# Reading a minibinder's interface with a winged helix domain

The starting design is a helical minibinder of 92 residues that lays its second and third helices against its target, a winged helix-turn-helix domain-containing protein from Bacillota. The structures and the effects on binding described here are all computed, not measured, and may be mistaken.

Target sequence: MLKLYGCVVDFGRAEVRKEEKILPLTAMEYRLLKTLAKNAGRIVTMDAVCEALWGDNPFGYENSLNAHIRRVREKIEKNPSTPVSLVTIKGLGYRLIVRK

Starting binder sequence: SRMARIVAAFRELLDVVIRFVREAPDSLSPEDRESLIAIYDLGREVVADEEMTDRRKLRRILFFVRAARKLLAGAGHEEAERLIDEIERLAR

Computed backbone of the complex, before any changes:
Amino acid sequence: MLKLYGCVVDFGRAEVRKEEKILPLTAMEYRLLKTLAKNAGRIVTMDAVCEALWGDNPFGYENSLNAHIRRVREKIEKNPSTPVSLVTIKGLGYRLIVRK
Amino acid sequence: SRMARIVAAFRELLDVVIRFVREAPDSLSPEDRESLIAIYDLGREVVADEEMTDRRKLRRILFFVRAARKLLAGAGHEEAERLIDEIERLAR
């Protein structure tokens, strides 16, 4: 169970538990969150994220990554337009900030 | 070797990056400064990783080199630009 600022991510069930809602994670959303959670608090570079999602040849996946980040934010953030858990590090990648 | 020269130039680039962040903190947005510090820290981890294959290490170095170029674009960082150009030339 991963505690964020407005939800709990249950990797065992592939679900986000957000107050009164339970939101399923697709396989790709699960993989994205799992990758970031393994490195919680540390920056994961865009190429490392793409490699985890699509393998050794991540060429051409930048737009797909942006879409997956958006979809995950819609599930885990209180306000997806001002994210506090899944944070972009400009020009480099992403960081998942977890609650202690 | 060619890879050894790339790694050496990348080490120099990382030193230039962190020095710039330290000496000119007000010339960078908070976001750009955070990203440059991260390039330094994560780049050092890549350099120090003795278990990573040369192919993967080169891919990571080139990613960081391209990220540094974009973040420093328009700032006129001659020493950094020279090192970036050298790394890209050696990697061809």
């Amino acid at each position: 169970m991963l505690k964020l600022y407005g939800c709990v991510v249950d990797f065992g069930r592939a679900e986000v538990r957000k107050e009164e809602k339970i939101l399923p994670l697709t396989a790709m959303e699960y993989r994205l969150l799992k990758t970031l959670a393994k490195n919680a608090g540390r920056i994961v570079t865009m190429d490392a994220v793409c490699e985890a999602l699509w393998g050794d040849n991540p060429f051409g996946y930048e737009n797909s990554l942006n879409a997956h980040i958006r979809r995950v934010r819609e599930k885990i953030e209180k306000n997806p337009s001002t994210p506090v858990s899944l944070v972009t590090i400009k020009g480099l990648g992403y960081r998942l900030i977890v609650r202690k | 070797s060619r890879m050894a020269r790339i790694v050496a130039a990348f080490r120099e680039l990382l030193d230039v990056v962190i020095r710039f962040v330290r000496e000119a903190p007000d010339s960078l947005s908070p976001e750009d400064r955070e990203s440059l510090i991260a390039i330094y820290d994560l780049g050092r981890e890549v350099v120090a990783d003795e278990e990573m294959t040369d192919r993967r290490k080169l891919r990571r170095i080139l990613f960081f080199v391209r990220a540094a170029r974009k973040l420093l674009a328009g700032a006129g960082h001659e020493e950094a630009e020279r090192l970036i150009d050298e790394i890209e030339r050696l990697a061809r």

In the middle of the interface, Phe63 and Phe64 on the binder's helix 3 rest against the target's Thr45 and Leu92. Helix 2 runs alongside, placing Ile39 on the target's Leu92 and Leu42 on its Ile43.

Polar contacts surround this patch. From helix 3, Arg56, Arg59 and Arg60 face an acidic target helix that carries Asp47 and Glu51. Near the start of helix 2, Glu31, Asp32 and Ser35 meet a target loop at Lys90, and Glu34 pairs with the target's Arg95. Further along, the binder's Glu45 pairs with the target's Arg42.

Each mutant is made from the current lead and compared with it. At the outset, that is the starting design.

## The central patch and its polar rim

R60L, on helix 3, ranks far worse than the starting design. The binder's Arg60 forms salt bridges with the target's Asp47 and Glu51 and lies against its Ala48, whereas leucine only grazes Asp47. A short, uncharged side chain probably has too little to offer this acidic surface, which suits the reach and positive charge of arginine.

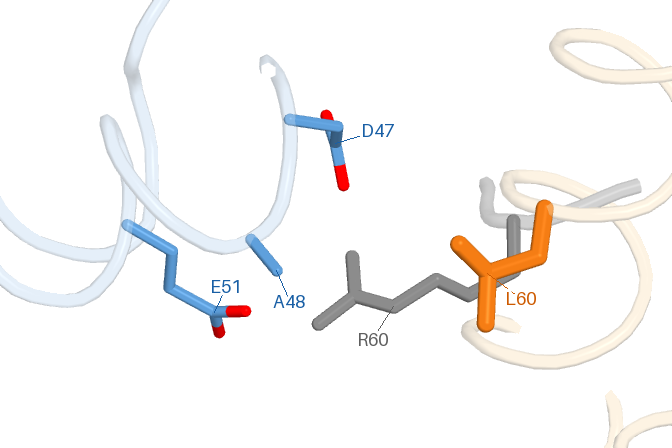
R60L beside the target's Asp47, Ala48 and Glu51, with the old side chain in gray, the new one in orange and target residues in blue. Throughout, dashed lines are the polar contacts of just the one model drawn; the text follows the consensus of the predictions, so the two can differ.

On helix 2, L42A also ranks far worse. The binder's Leu42 makes a hydrophobic contact with the target's Ile43, and alanine's single methyl group would likely fall short of it. The mutant cannot be placed on the target with confidence, however, so this explanation rests on the original contact alone.

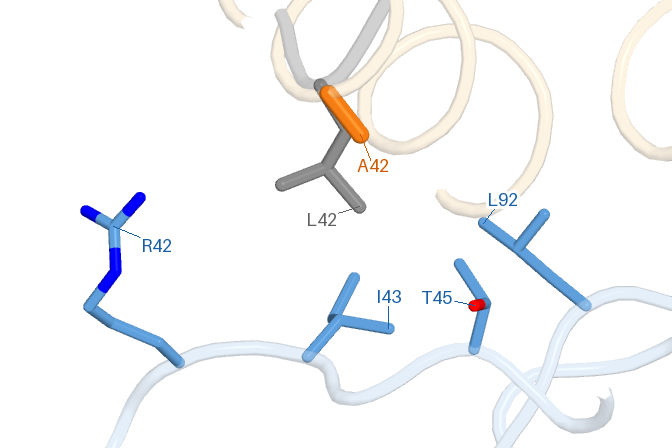
L42A, overlaid on the starting design's pose, near the target's Arg42, Ile43, Thr45 and Leu92.

The F64T mutant, altered on helix 3, ranks far worse than the current lead. Phenylalanine covers the target's Thr45 and Leu92 with its broad ring, but threonine makes no lasting contact with the target. The smaller, more polar side chain presumably leaves a gap in the nonpolar center of the interface.

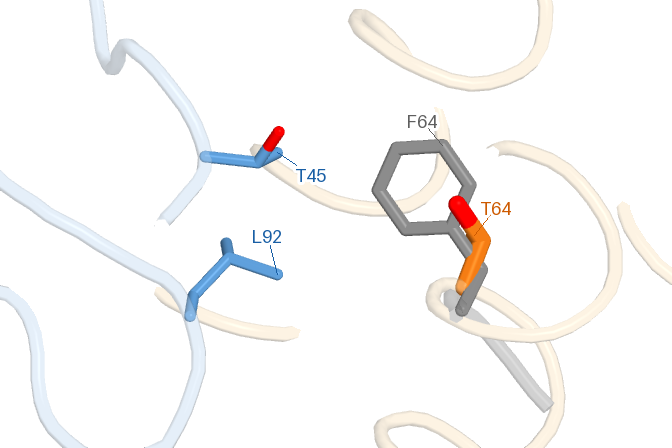
F64T with the target's Thr45 and Leu92.

With S35M on helix 2, the design ranks far worse. The binder's Ser35 hydrogen bonds to the backbone of the target's Lys90. Methionine gives up that bond and leans on the target's Gly91 and Leu92, while the binder's Phe64 loses its own contact with Leu92. The long side chain seems to intrude on a close fit, making new contacts at the expense of existing ones.

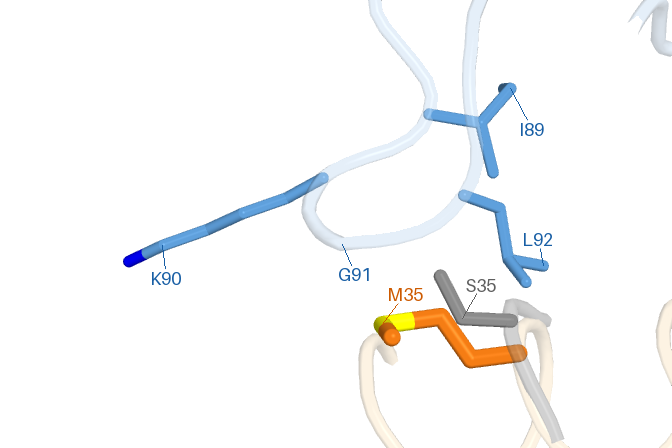
S35M next to the target's Ile89, Lys90, Gly91 and Leu92.

R60Y puts an aromatic ring at binder position 60, and it ranks far worse. No reliable pose emerges, so tyrosine's contacts are unknown. Like leucine, it cannot replace arginine's salt bridges to the target's Asp47 and Glu51. Since an aliphatic and an aromatic replacement both fare badly, the missing positive charge is a likely common cause.

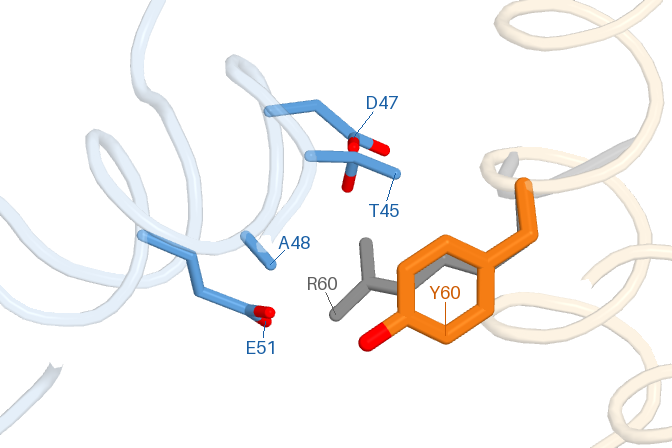
R60Y, overlaid on the starting design's pose, near the target's Thr45, Asp47, Ala48 and Glu51.

One residue earlier on helix 3, R59M ranks about the same as the current lead and is not kept. The binder's Arg59 trades its salt bridge with the target's Glu51 for methionine's nonpolar contact with the target's Pro58 and Phe59. Next door, the binder's Arg60 also lets go of Glu51 and gains a hydrogen bond to the target's Thr45.

These gains and losses may simply cancel. The result also suggests that Arg60 can spare its link to Glu51 as long as it keeps the one to the target's Asp47.

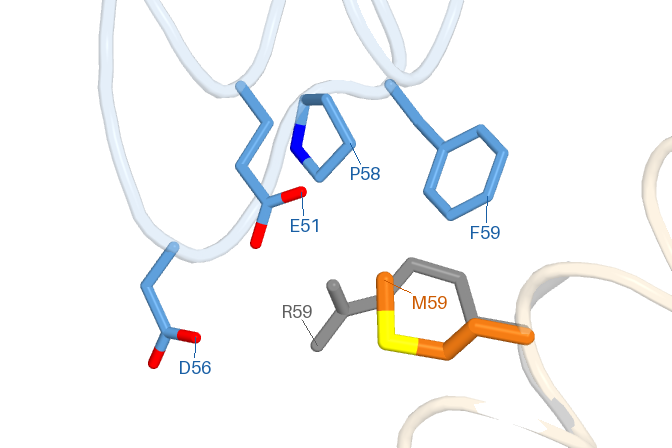
R59M among the target's Glu51, Asp56, Pro58 and Phe59.

F63H, in the center of the interface, ranks far worse. The binder's Phe63 sits against the target's Thr45, Met46, Asp47 and Leu92. Histidine keeps most of this arrangement and even adds a hydrogen bond to the Leu92 backbone, but it loses Met46. Burying a polar ring means stripping water from it, and the new bond probably does not repay that cost together with the lost hydrophobic contact.

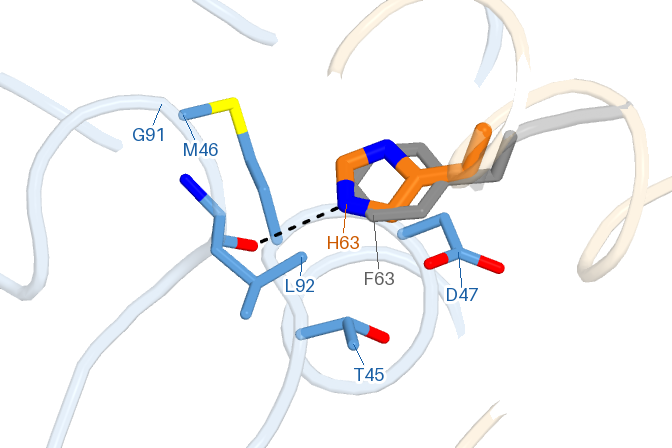
F63H against the target's Thr45, Met46, Asp47, Gly91 and Leu92.

Back on helix 2, the L42Y substitution ranks far worse as well. As with alanine, the mutant's placement is too uncertain to show what replaces leucine's contact with the target's Ile43. Taken together, the two results suggest a limited size range for binder position 42, with alanine too small and tyrosine too bulky or too polar at its tip.

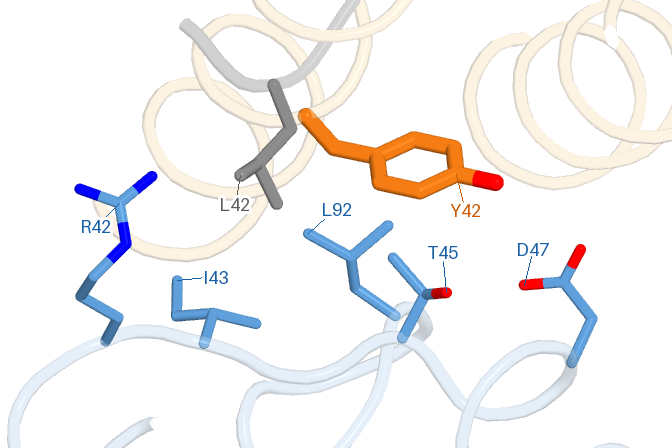
L42Y, overlaid on the starting design's pose, near the target's Arg42, Ile43, Thr45, Asp47 and Leu92.

## Helix 2 along the target's strands and loops

A38Q ranks worse than the current lead, which is still the starting design. The binder's Ala38, midway along helix 2, only brushes the target's Ile43 and Leu92. Glutamine makes fuller contact with Ile43, but it brings extra bulk and a polar amide to a nonpolar spot, with no hydrogen bond to the target in return. Either feature could explain the decline.

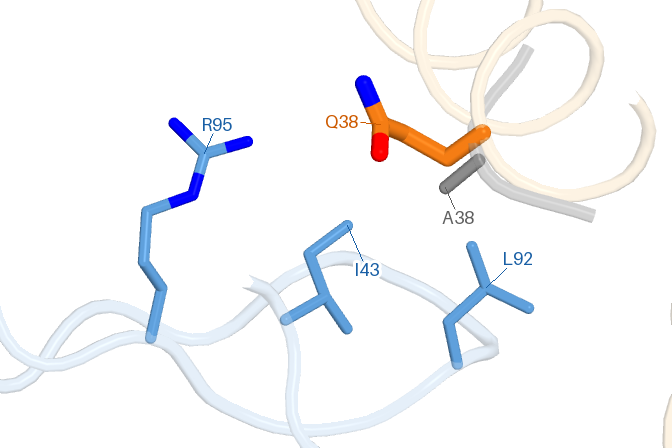
A38Q near the target's Ile43, Leu92 and Arg95.

D32S, near the start of helix 2, ranks better and becomes the current lead. The binder's Asp32 forms a salt bridge with the target's Lys90, and serine replaces it with a hydrogen bond to the same residue. Over on helix 3, the binder's Leu71 now comes to rest against Lys90 too.

Lysine has a long hydrocarbon stem beneath its charged tip, so it can take nonpolar partners as well as polar ones. The smaller serine may let Lys90 settle where it can use both kinds.

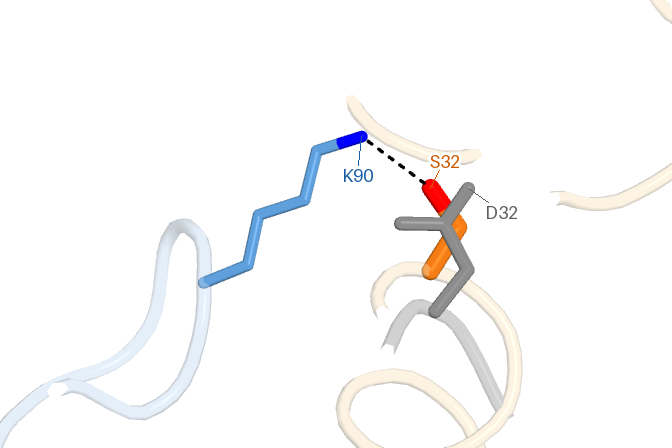
D32S beside the target's Lys90.

Added on top of D32S, A38G ranks better, so the current lead is now D32S/A38G. Glycine skims the target's Ile43 and Leu92 just as alanine does, and the contacts do not explain the gain. Glycine usually makes a helix less stable, but removing the methyl group might allow helix 2 to sit more comfortably against the target. That would agree with the result for the larger glutamine.

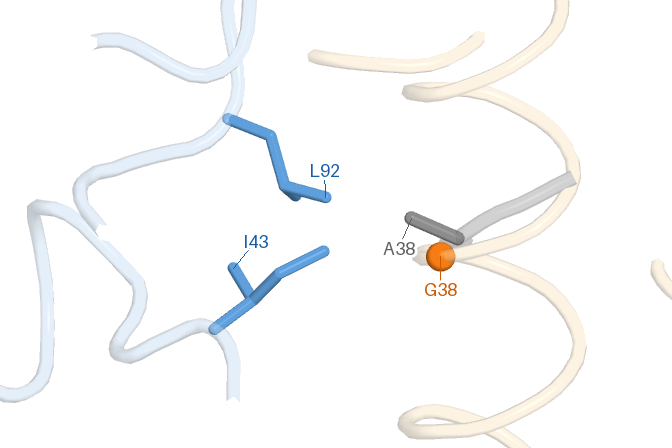
A38G facing the target's Ile43 and Leu92.

## Positions away from the contact surface

V65A leaves the ranking about where it is, and the current lead keeps its valine. Although binder position 65 directly follows Phe64 on helix 3, neither valine nor alanine there makes a consistent contact with the target. A helix turns about 100 degrees per residue, so neighbors in the sequence can face quite different surroundings.

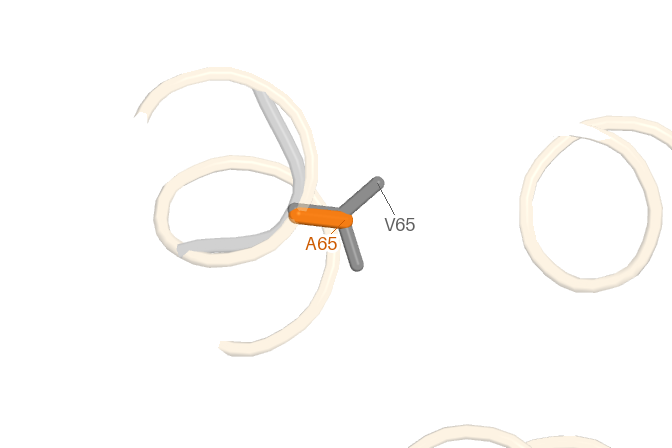
V65A, with no target residue close enough to be drawn.

On helix 1, A9V ranks about level with the current lead and is not carried forward. Neither the old nor the new side chain holds any contact with the target, which is probably why this modest increase in size makes little difference.

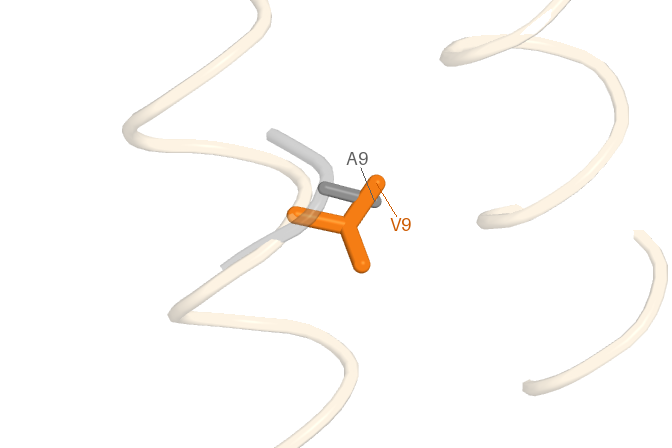
A9V, with no target residue near enough to appear.

## Both ends of helix 2's contact face

The L42I mutant ranks about the same as the current lead, so leucine stays. Isoleucine preserves the contact with the target's Ile43, although other contacts shift. The binder's Glu45 loses its salt bridge to the target's Arg42, and the binder's Arg60 leaves the target's Ala48 and Glu51 while gaining a hydrogen bond to its Thr45.

Set beside alanine and tyrosine, this suggests that position 42 needs a medium-sized aliphatic side chain and that the exact branching matters less. Once again, Arg60 keeps its bridge to the target's Asp47 and the ranking holds.

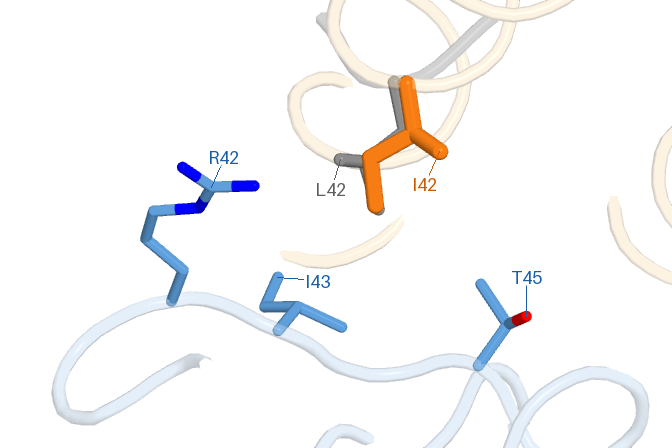
L42I with the target's Arg42, Ile43 and Thr45.

At the other end of the helix, E31D makes no real difference to the ranking and is not adopted. Both glutamate and the shorter aspartate lie against the target's Lys90. The charge and the contact are unchanged, so the exact length of this binder side chain appears unimportant.

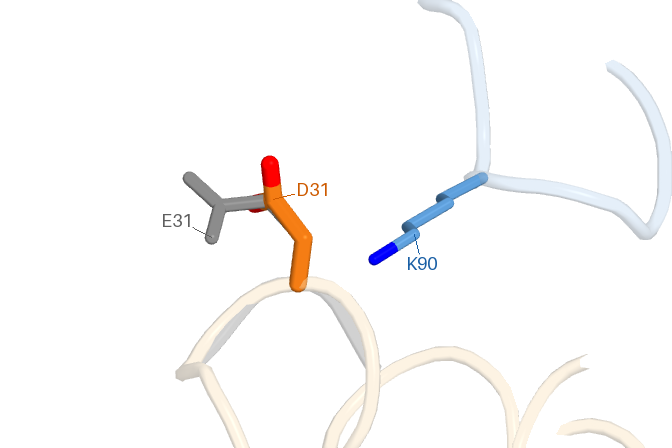
E31D next to the target's Lys90.

## Around the target's Lys90 and Leu92

L71E, on helix 3, ranks far worse than the current lead. The binder's Leu71 rests on the target's Lys90, the contact that appears with D32S. Glutamate might look like a natural partner for lysine, yet it hardly reaches Lys90 and forms no salt bridge. This position seems to contribute through nonpolar contact, which a carboxylate supplies poorly.

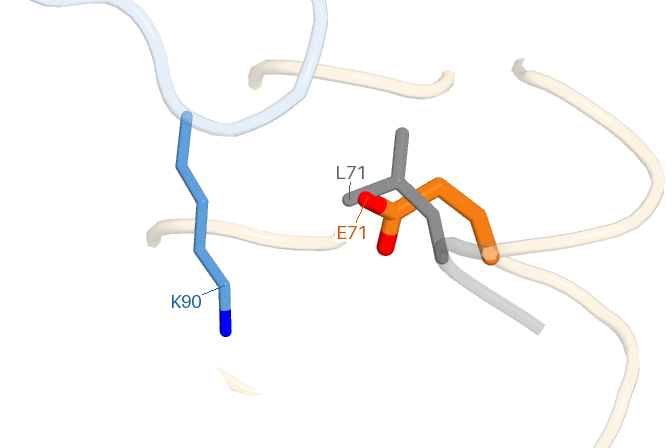
L71E near the target's Lys90.

The neutral counterpart, L71Q, ranks worse. Glutamine exchanges leucine's packing for a hydrogen bond to the backbone of the target's Lys90, and the binder's Ser32 loses its own hydrogen bond to that residue. The drop is smaller than with glutamate, which fits the idea that position 71 prefers a hydrophobic side chain and tolerates a neutral polar one better than an acid.

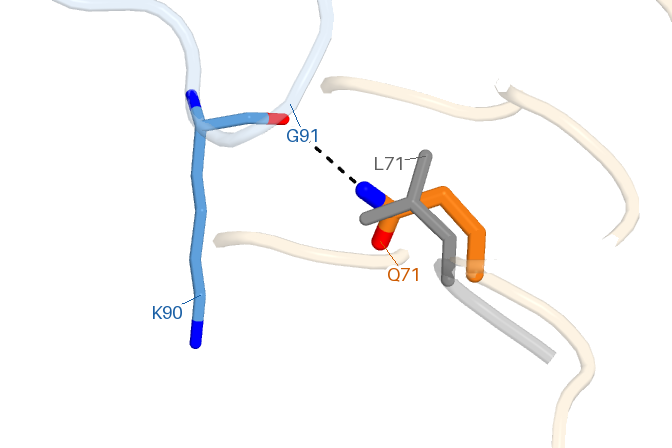
L71Q beside the target's Lys90 and Gly91.

S35T adds just a methyl group to helix 2, and it ranks far worse. Threonine retains serine's hydrogen bond to the backbone of the target's Lys90 and also presses against its Gly91 and Leu92. Meanwhile the binder's Ser32 and Leu71 both lose their contacts with Lys90, although its Arg59 gains one with the target's Asp47.

Keeping the backbone hydrogen bond is evidently not enough. Threonine and methionine both reach Gly91 and Leu92, and both cost contacts elsewhere, so there is probably little room here for anything larger than serine.

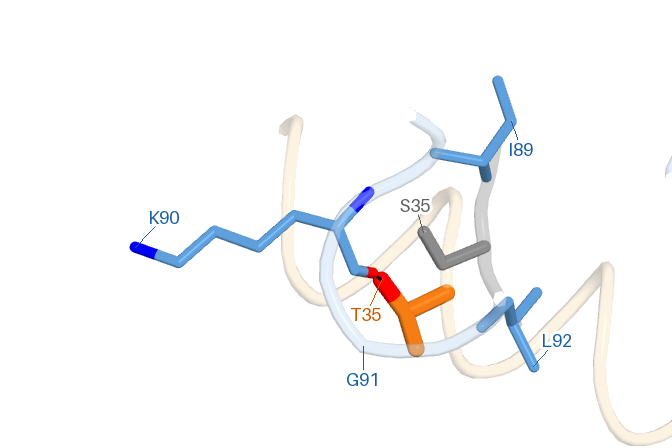
S35T against the target's Ile89, Lys90, Gly91 and Leu92.

With G38Y in the middle of helix 2, the design ranks far worse. Where glycine only brushes the target's Ile43 and Leu92, tyrosine lies against both, reaches its Ile89 and hydrogen bonds to its Arg95. In exchange, the binder's Glu34 loses its salt bridge with Arg95, and the binder's Leu71 comes away from the target's Lys90.

The ring may act as a wedge, well surrounded itself but disturbing the wider fit. Across position 38, the ranking falls as the side chain grows from glycine to alanine and on to glutamine or tyrosine.

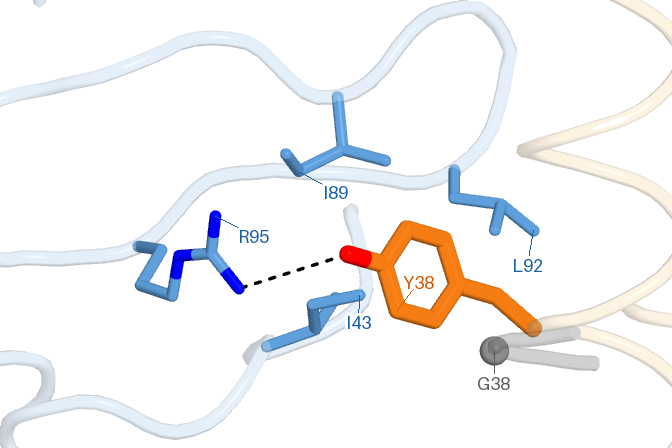
G38Y among the target's Ile43, Ile89, Leu92 and Arg95.

## The interface as a whole

The best design is D32S/A38G, which ranks far better than the starting design and has a confidently predicted interface.

Final binder sequence: SRMARIVAAFRELLDVVIRFVREAPDSLSPESRESLIGIYDLGREVVADEEMTDRRKLRRILFFVRAARKLLAGAGHEEAERLIDEIERLAR

It keeps the original hydrophobic center, while the binder's Glu31, Ser32, Ser35 and Leu71 gather around the target's Lys90. In the final model, the binder's Glu34 lies against the target's Ile89 as well as pairing with its Arg95, and the binder's Arg59 forms salt bridges with the target's Asp47, Glu51 and Asp56.

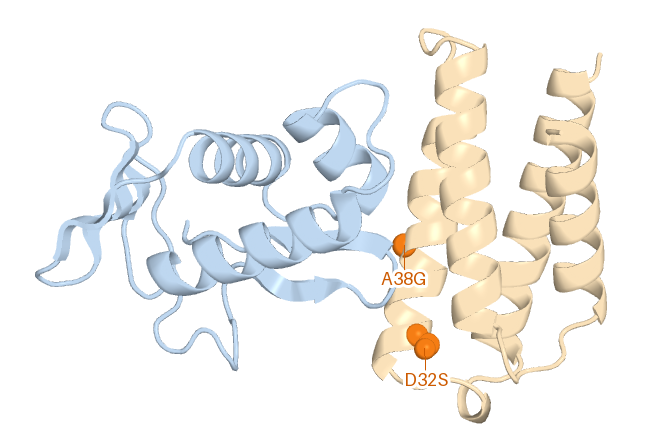
The whole final complex, with the target in pale blue, the binder in pale orange and the D32S/A38G substitutions as orange spheres.

## What this target wants from a binder

The predictions favor a nonpolar center with closely matched shapes. The binder's Phe63 and Phe64 cover the target's Thr45 and Leu92, and smaller, more polar replacements are best avoided. Binder position 42 suits leucine or isoleucine against the target's Ile43, but neither alanine nor tyrosine.

Toward the target's acidic helix, they favor arginine at binder position 60, apparently most of all for its salt bridge with Asp47, while position 59 also accepts methionine. Around the target's Lys90, they prefer serine to aspartate at binder position 32, and leucine to glutamine or glutamate at position 71. Binder positions 9, 31 and 65 tolerate the modest substitutions tried.

Where helix 2 passes the target's Leu92, the predictions favor very small residues: serine at binder position 35, for its hydrogen bond to the target's backbone, and glycine at position 38. Added bulk is the thing to avoid at both, since the larger side chains rank worse even when they make new contacts of their own.